Minibinder mutations against the transcriptional regulator PerR

The target was the transcriptional regulator PerR, from Planctomycetota.

Target sequence: MNKKTQKVKVDEIAEIRELLREYGVRATPARITVMQELRAANSPLSHSDLAEKLVPLGFDRATVFRNLNDLADAELISRAELGDHVWRFEAFDPDRPAGEKHPHFVCEACGNITCMEKLEFTPVSKRMTRAIGHITEILIKGLCNDCKAAGAV

Starting binder: MSEIERKRNEIIKLMKEIAKEYGVKIKVKIYKSDLGYFVEFKSKKHDLDIFVDDKKKEFNISTEDEKIRKVFPLEITEELREFLKEVVKYYL

Co-folded model of the target and the binder:
Amino acid sequence: MNKKTQKVKVDEIAEIRELLREYGVRATPARITVMQELRAANSPLSHSDLAEKLVPLGFDRATVFRNLNDLADAELISRAELGDHVWRFEAFDPDRPAGEKHPHFVCEACGNITCMEKLEFTPVSKRMTRAIGHITEILIKGLCNDCKAAGAV
Amino acid sequence: MSEIERKRNEIIKLMKEIAKEYGVKIKVKIYKSDLGYFVEFKSKKHDLDIFVDDKKKEFNISTEDEKIRKVFPLEITEELREFLKEVVKYYL
């Protein structure tokens, strides 16, 4: 539940316009709407997830995908493939360092994805991961509680 | 190879043939979507995007500036070929 949605929606649009301008991207209605939907999402969204929300508003499927890729190329959003051969998109939090990705959990049975934003490395683990190299993604796989309770393999 | 992948390859082959015919250099980039394939043909002046739509069974074609946009059936027709020739010749 977004505590700011009802009262400050106009302020969010203005914030998104300024962010787009700062990155040198024209602020079209489609791009603003994509940014809003990604910010409101609880997990990374696929092209079809966004099309389902935006096509009823009058946007074309191809336009939605072009804007997703343009925004990702401009580093305004994250683009990732999370083990199922489907590209997904996620907004960066403007209050976090640019380009910082959080870990994701993927259920191997149902495919549901959970953002693990609060998963932190210990100081020792941070040193170990920096010694490995440049980590671009952390993906955790398993069975979610619902699938485990249903007896999924 | 799936039907949609074959159609993707056919439109890429056609674009490469047309670009060669008119001496236009293009770079091809393919993005997989859960609705189909987005194929970007990058050129010096403009880019041409073709979304190979597996749901609607269409080639949805546009330039990056959205000044040119047209939709065709998911088949290589004479109308599609002539449209792409004009775009490559006069816009890319």

Binding was never measured; every structure and outcome here was predicted by computation.

Mutant 1. Asp34Leu replaced a binder loop aspartate that hydrogen-bonded to target Ser46 and Ser48, including the Ser48 backbone, and rested against target Ser48 and Val86. Against the reference (the best design so far, here the starting binder), Asp34Leu was predicted to be weaker. No reliable binding mode emerged, probably because a leucine side chain cannot accept hydrogen bonds.

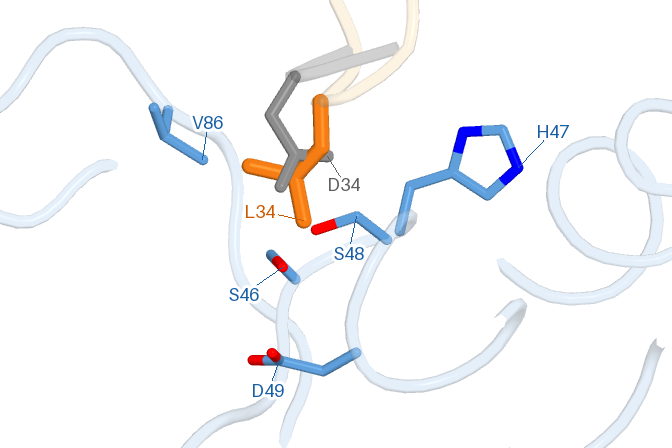
Asp34Leu laid onto the earlier pose, with the old side chain gray, the new one orange, and target Ser46, His47, Ser48, Asp49 and Val86 blue. The close-ups each come from a single predicted structure, whose polar contacts are dashed; the text goes by what most predictions agree on, which may be fewer bonds.

Mutant 2. Asp34Pro changed the same serine-binding aspartate. This mutant was expected to bind less tightly than the reference, and its placement on the target was uncertain. Proline likewise offers the serines no side-chain partner, and its ring may also have constrained the loop.

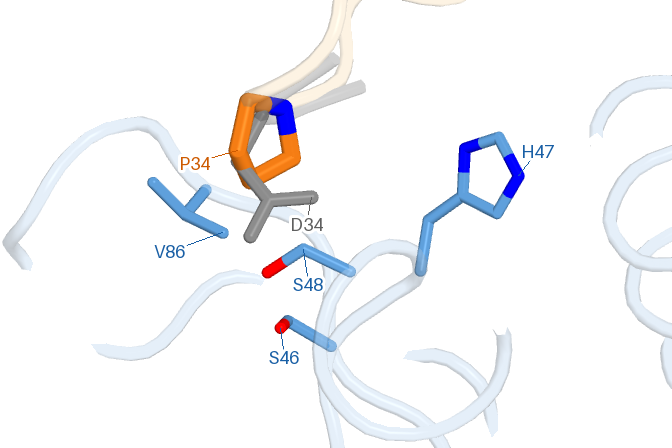
Asp34Pro laid onto the earlier pose, beside target Ser46, His47, Ser48 and Val86.

Mutant 3. Leu35Gln altered the next binder loop residue, which lay against target His47 and Ser48. Carrying Leu35Gln, the binder was predicted to bind much like the reference, which was retained. The mutant sat differently, however, with Gln35 against target Ile13, so the tie said little about how glutamine suited the original site.

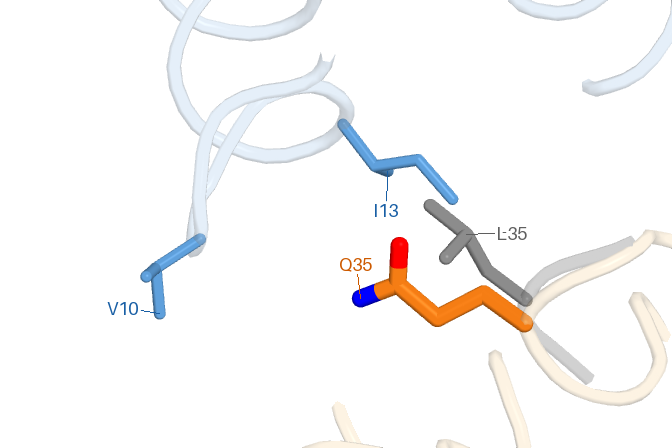
Leu35Gln with the old binder laid onto the new pose, near target Val10 and Ile13.

Mutant 4. Leu35Tyr put an aromatic ring in place of the leucine that touched target His47 and Ser48. The mutant showed reduced predicted binding and could not be placed with confidence. Tyrosine may have been too bulky for this helical patch of the target.

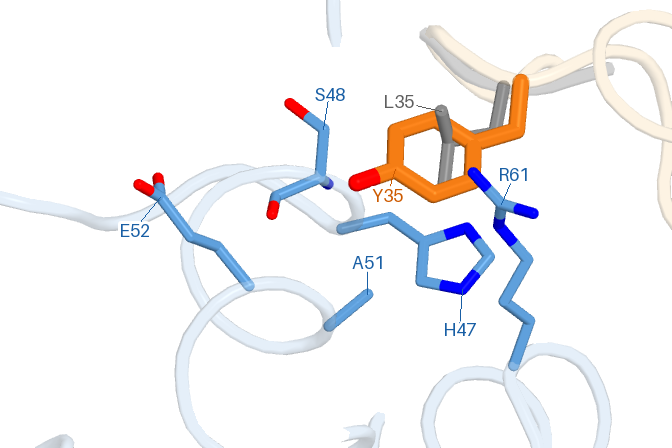
Leu35Tyr laid onto the earlier pose, with target His47, Ser48, Ala51, Glu52 and Arg61.

Mutant 5. Arg69Ser removed an arginine on the binder's fifth strand that formed a salt bridge with target Asp60, hydrogen-bonded to target Thr63 and lay near the like charge of target Arg66. Relative to the reference, Arg69Ser was computed to be weaker. No dependable complex resulted. Short, neutral serine presumably gave up both favorable contacts, outweighing any relief from repulsion.

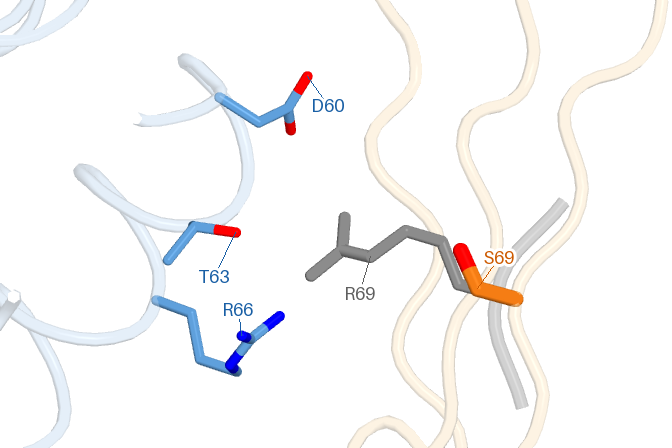
Arg69Ser with target Asp60, Thr63 and Arg66.

Mutant 6. Leu35Val shortened the binder side chain that leaned on target His47 and Ser48. This mutant was expected to hold the target less tightly than the reference. Its position was unresolved, but valine, which branches close to the backbone, may have lacked leucine's reach.

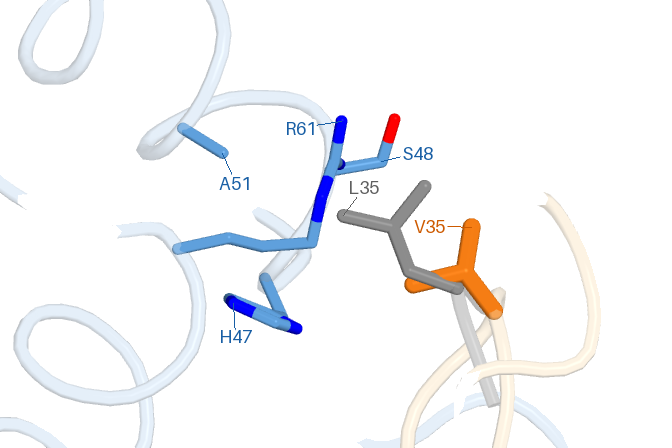
Leu35Val with target His47, Ser48, Ala51 and Arg61.

Mutant 7. Leu35Glu exchanged the same leucine, next to target His47 and Ser48, for an acid. With Leu35Glu, the binder was modelled as binding worse than the reference. It found no convincing pose, perhaps because a carboxylate is costly to draw out of water into a space suited to a hydrocarbon.

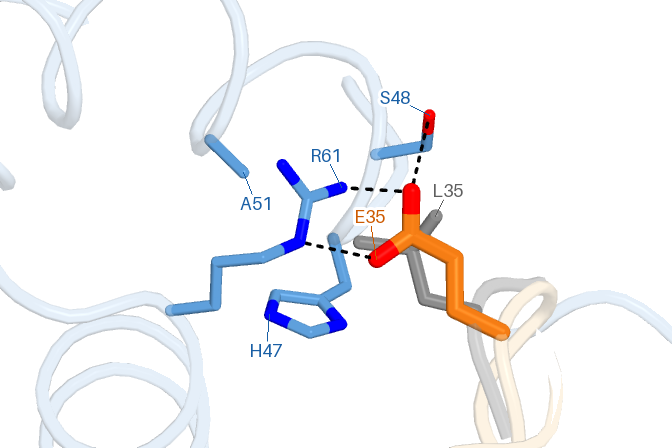
Leu35Glu with target His47, Ser48, Ala51 and Arg61.

Mutant 8. Glu40Ile replaced a glutamate on the binder's second strand that had no consistent contact with the target. The mutant showed greatly improved predicted binding and became the reference. Ile40 lay against target Arg66, and binder Asp49, already salt-bridged to that arginine, now pressed against it too. Isoleucine favors strands and offers a nonpolar surface, so it plausibly supported both the binder's sheet and the arginine's long side chain.

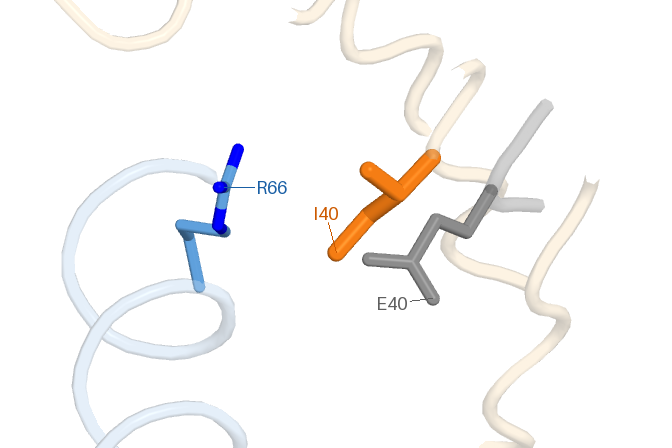
Glu40Ile beside target Arg66.

Mutant 9. Lys32Tyr changed a lysine on the binder's first strand that only grazed target Phe65, His85 and Trp87. Against the reference, Lys32Tyr was predicted to be stronger, and it was carried forward with Glu40Ile. Tyr32 rested on target Trp87 and hydrogen-bonded to it, while binder Phe51 gained contact with target Arg61. An uncharged side chain able to cover part of the tryptophan probably suited this target loop better than flexible, charged lysine.

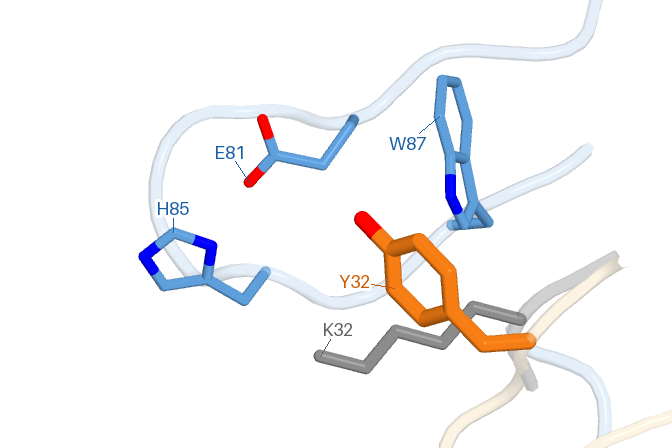
Lys32Tyr with target Glu81, His85 and Trp87.

Mutant 10. Arg69Lys kept the charge of the binder arginine that lay against target Asp60, formed a salt bridge with it and hydrogen-bonded to target Thr63. The mutant was expected to bind less tightly than the reference. Lys69 scarcely reached either partner. Together with the serine result, this suggested that the site needed arginine's length and broad guanidinium group, and that charge alone was insufficient.

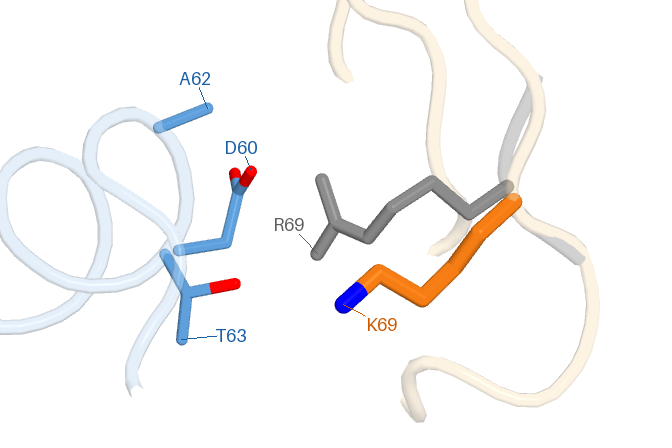
Arg69Lys with target Asp60, Ala62 and Thr63.

Mutant 11. Asp34Thr substituted a small polar residue for the binder aspartate that engaged target Ser46, Ser48 and Val86. Carrying Asp34Thr, the binder was predicted to bind far worse than the reference. No trustworthy arrangement of the two proteins was found. A lone hydroxyl apparently could not stand in for a carboxylate, which accepts several hydrogen bonds at once.

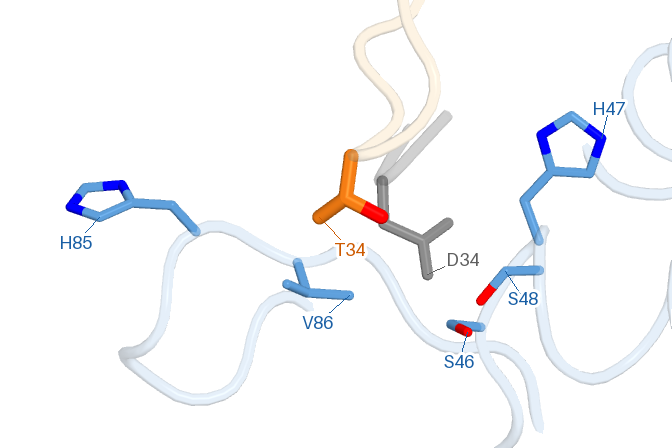
Asp34Thr laid onto the earlier pose, with target Ser46, His47, Ser48, His85 and Val86.

Mutant 12. Lys56His replaced a binder loop lysine that touched target Arg61, bringing positive charges close together. The mutant showed essentially unchanged predicted binding, and the reference kept Lys56. His56 still lay against the arginine. Since histidine is mostly neutral, the tie suggested that repulsion here had cost little.

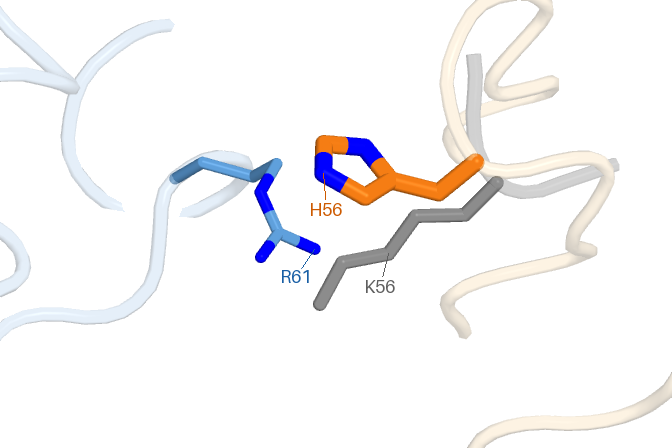
Lys56His beside target Arg61.

Mutant 13. Tyr32Val removed the binder ring that rested on target Trp87, along with the hydrogen bond between the two residues. Compared with the reference, Tyr32Val was computed to be about equivalent, and Tyr32 stayed. Val32 touched the tryptophan without hydrogen-bonding to it. The earlier gain at this position therefore probably came from nonpolar contact, or from losing lysine, more than from that bond.

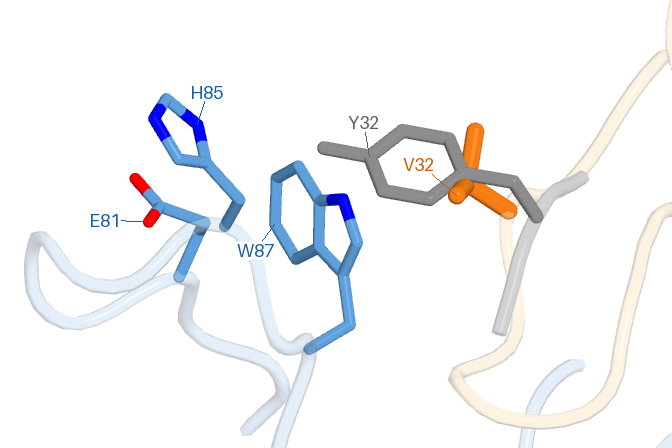
Tyr32Val with target Glu81, His85 and Trp87.

Mutant 14. Asp49Gln neutralized an acid on the binder's third strand that pressed against target Arg66 and formed a salt bridge with it. This mutant was expected to bind far less tightly than the reference. Gln49 still touched the arginine, but the bridge was gone. Target Arg66 also lost its contact with binder Ile40 and its salt bridge with binder Asp47. A new bridge from binder Glu66 and separation from the like charge of binder Lys42 did not compensate. Binder Asp49 therefore seemed to hold the arginine where its other partners could reach it.

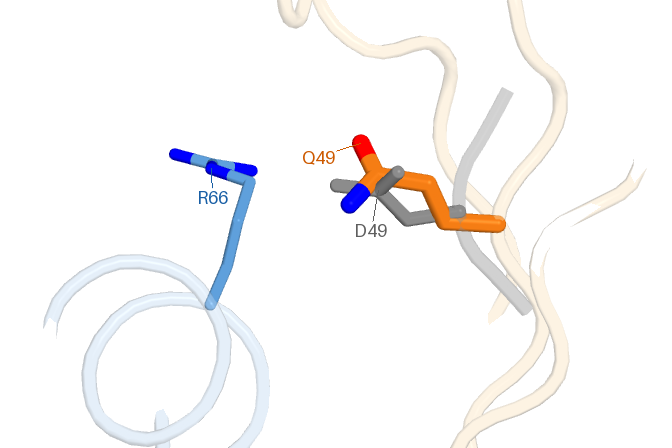
Asp49Gln beside target Arg66.

Mutant 15. Phe38Leu reduced the size of a residue on the binder's second strand that contacted Ala62, Phe65 and Arg66 on a target helix. Carrying Phe38Leu, the binder was predicted to bind better than the reference, and the mutation was kept. Leu38 retained the contacts with target Phe65 and Arg66, while binder Phe51 traded target Arg61 for Phe65. The smaller side chain may have made room for those two phenylalanine rings to meet.

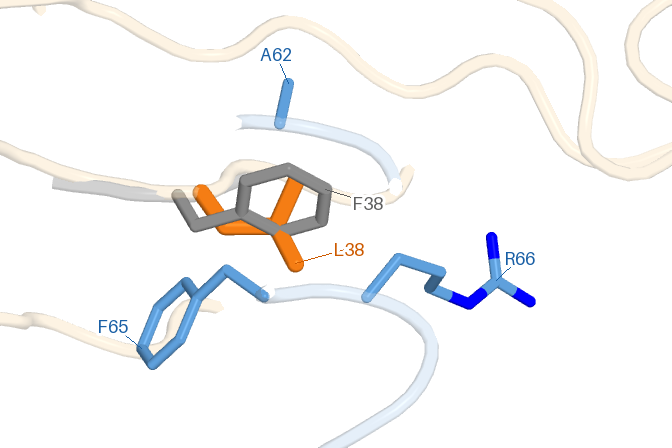
Phe38Leu with target Ala62, Phe65 and Arg66.

The best design overall was Lys32Tyr + Phe38Leu + Glu40Ile. It was predicted to bind far better than the starting binder, and its interface was modelled with confidence.

Final binder: MSEIERKRNEIIKLMKEIAKEYGVKIKVKIYYSDLGYLVIFKSKKHDLDIFVDDKKKEFNISTEDEKIRKVFPLEITEELREFLKEVVKYYL

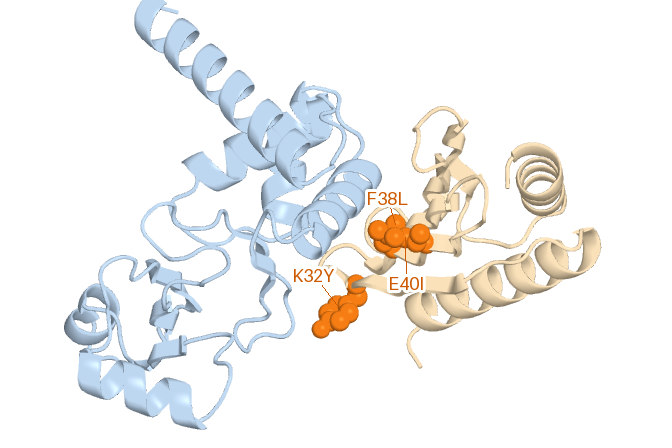
The whole final complex, with the target pale blue, the binder pale orange and the side chains changed by Lys32Tyr + Phe38Leu + Glu40Ile as orange spheres.

The predictions favored a binder that met the target's helical face with both charge pairing and nonpolar contact. Target Arg66 was best served by aspartate at binder position 49, joined by binder Asp47, with aliphatic Ile40 and Leu38 alongside. Target Phe65 was covered by binder Tyr31, Ser33, Leu38 and Phe51, although of these only position 38 was varied. Target Asp60 and Thr63 called for arginine at binder position 69. Around target Ser46, His47 and Ser48, the preferred binder loop had aspartate at 34 for hydrogen bonding and leucine at 35 for nonpolar contact. Binder position 32 accepted either tyrosine or valine against target Trp87, and position 56 tolerated lysine or histidine.

The predictions disfavored removing the carboxylate at binder position 34 or 49, shortening Arg69 even to lysine, and putting tyrosine, valine or glutamate at 35. They also argued against leaving lysine at 32, phenylalanine at 38 or glutamate at 40.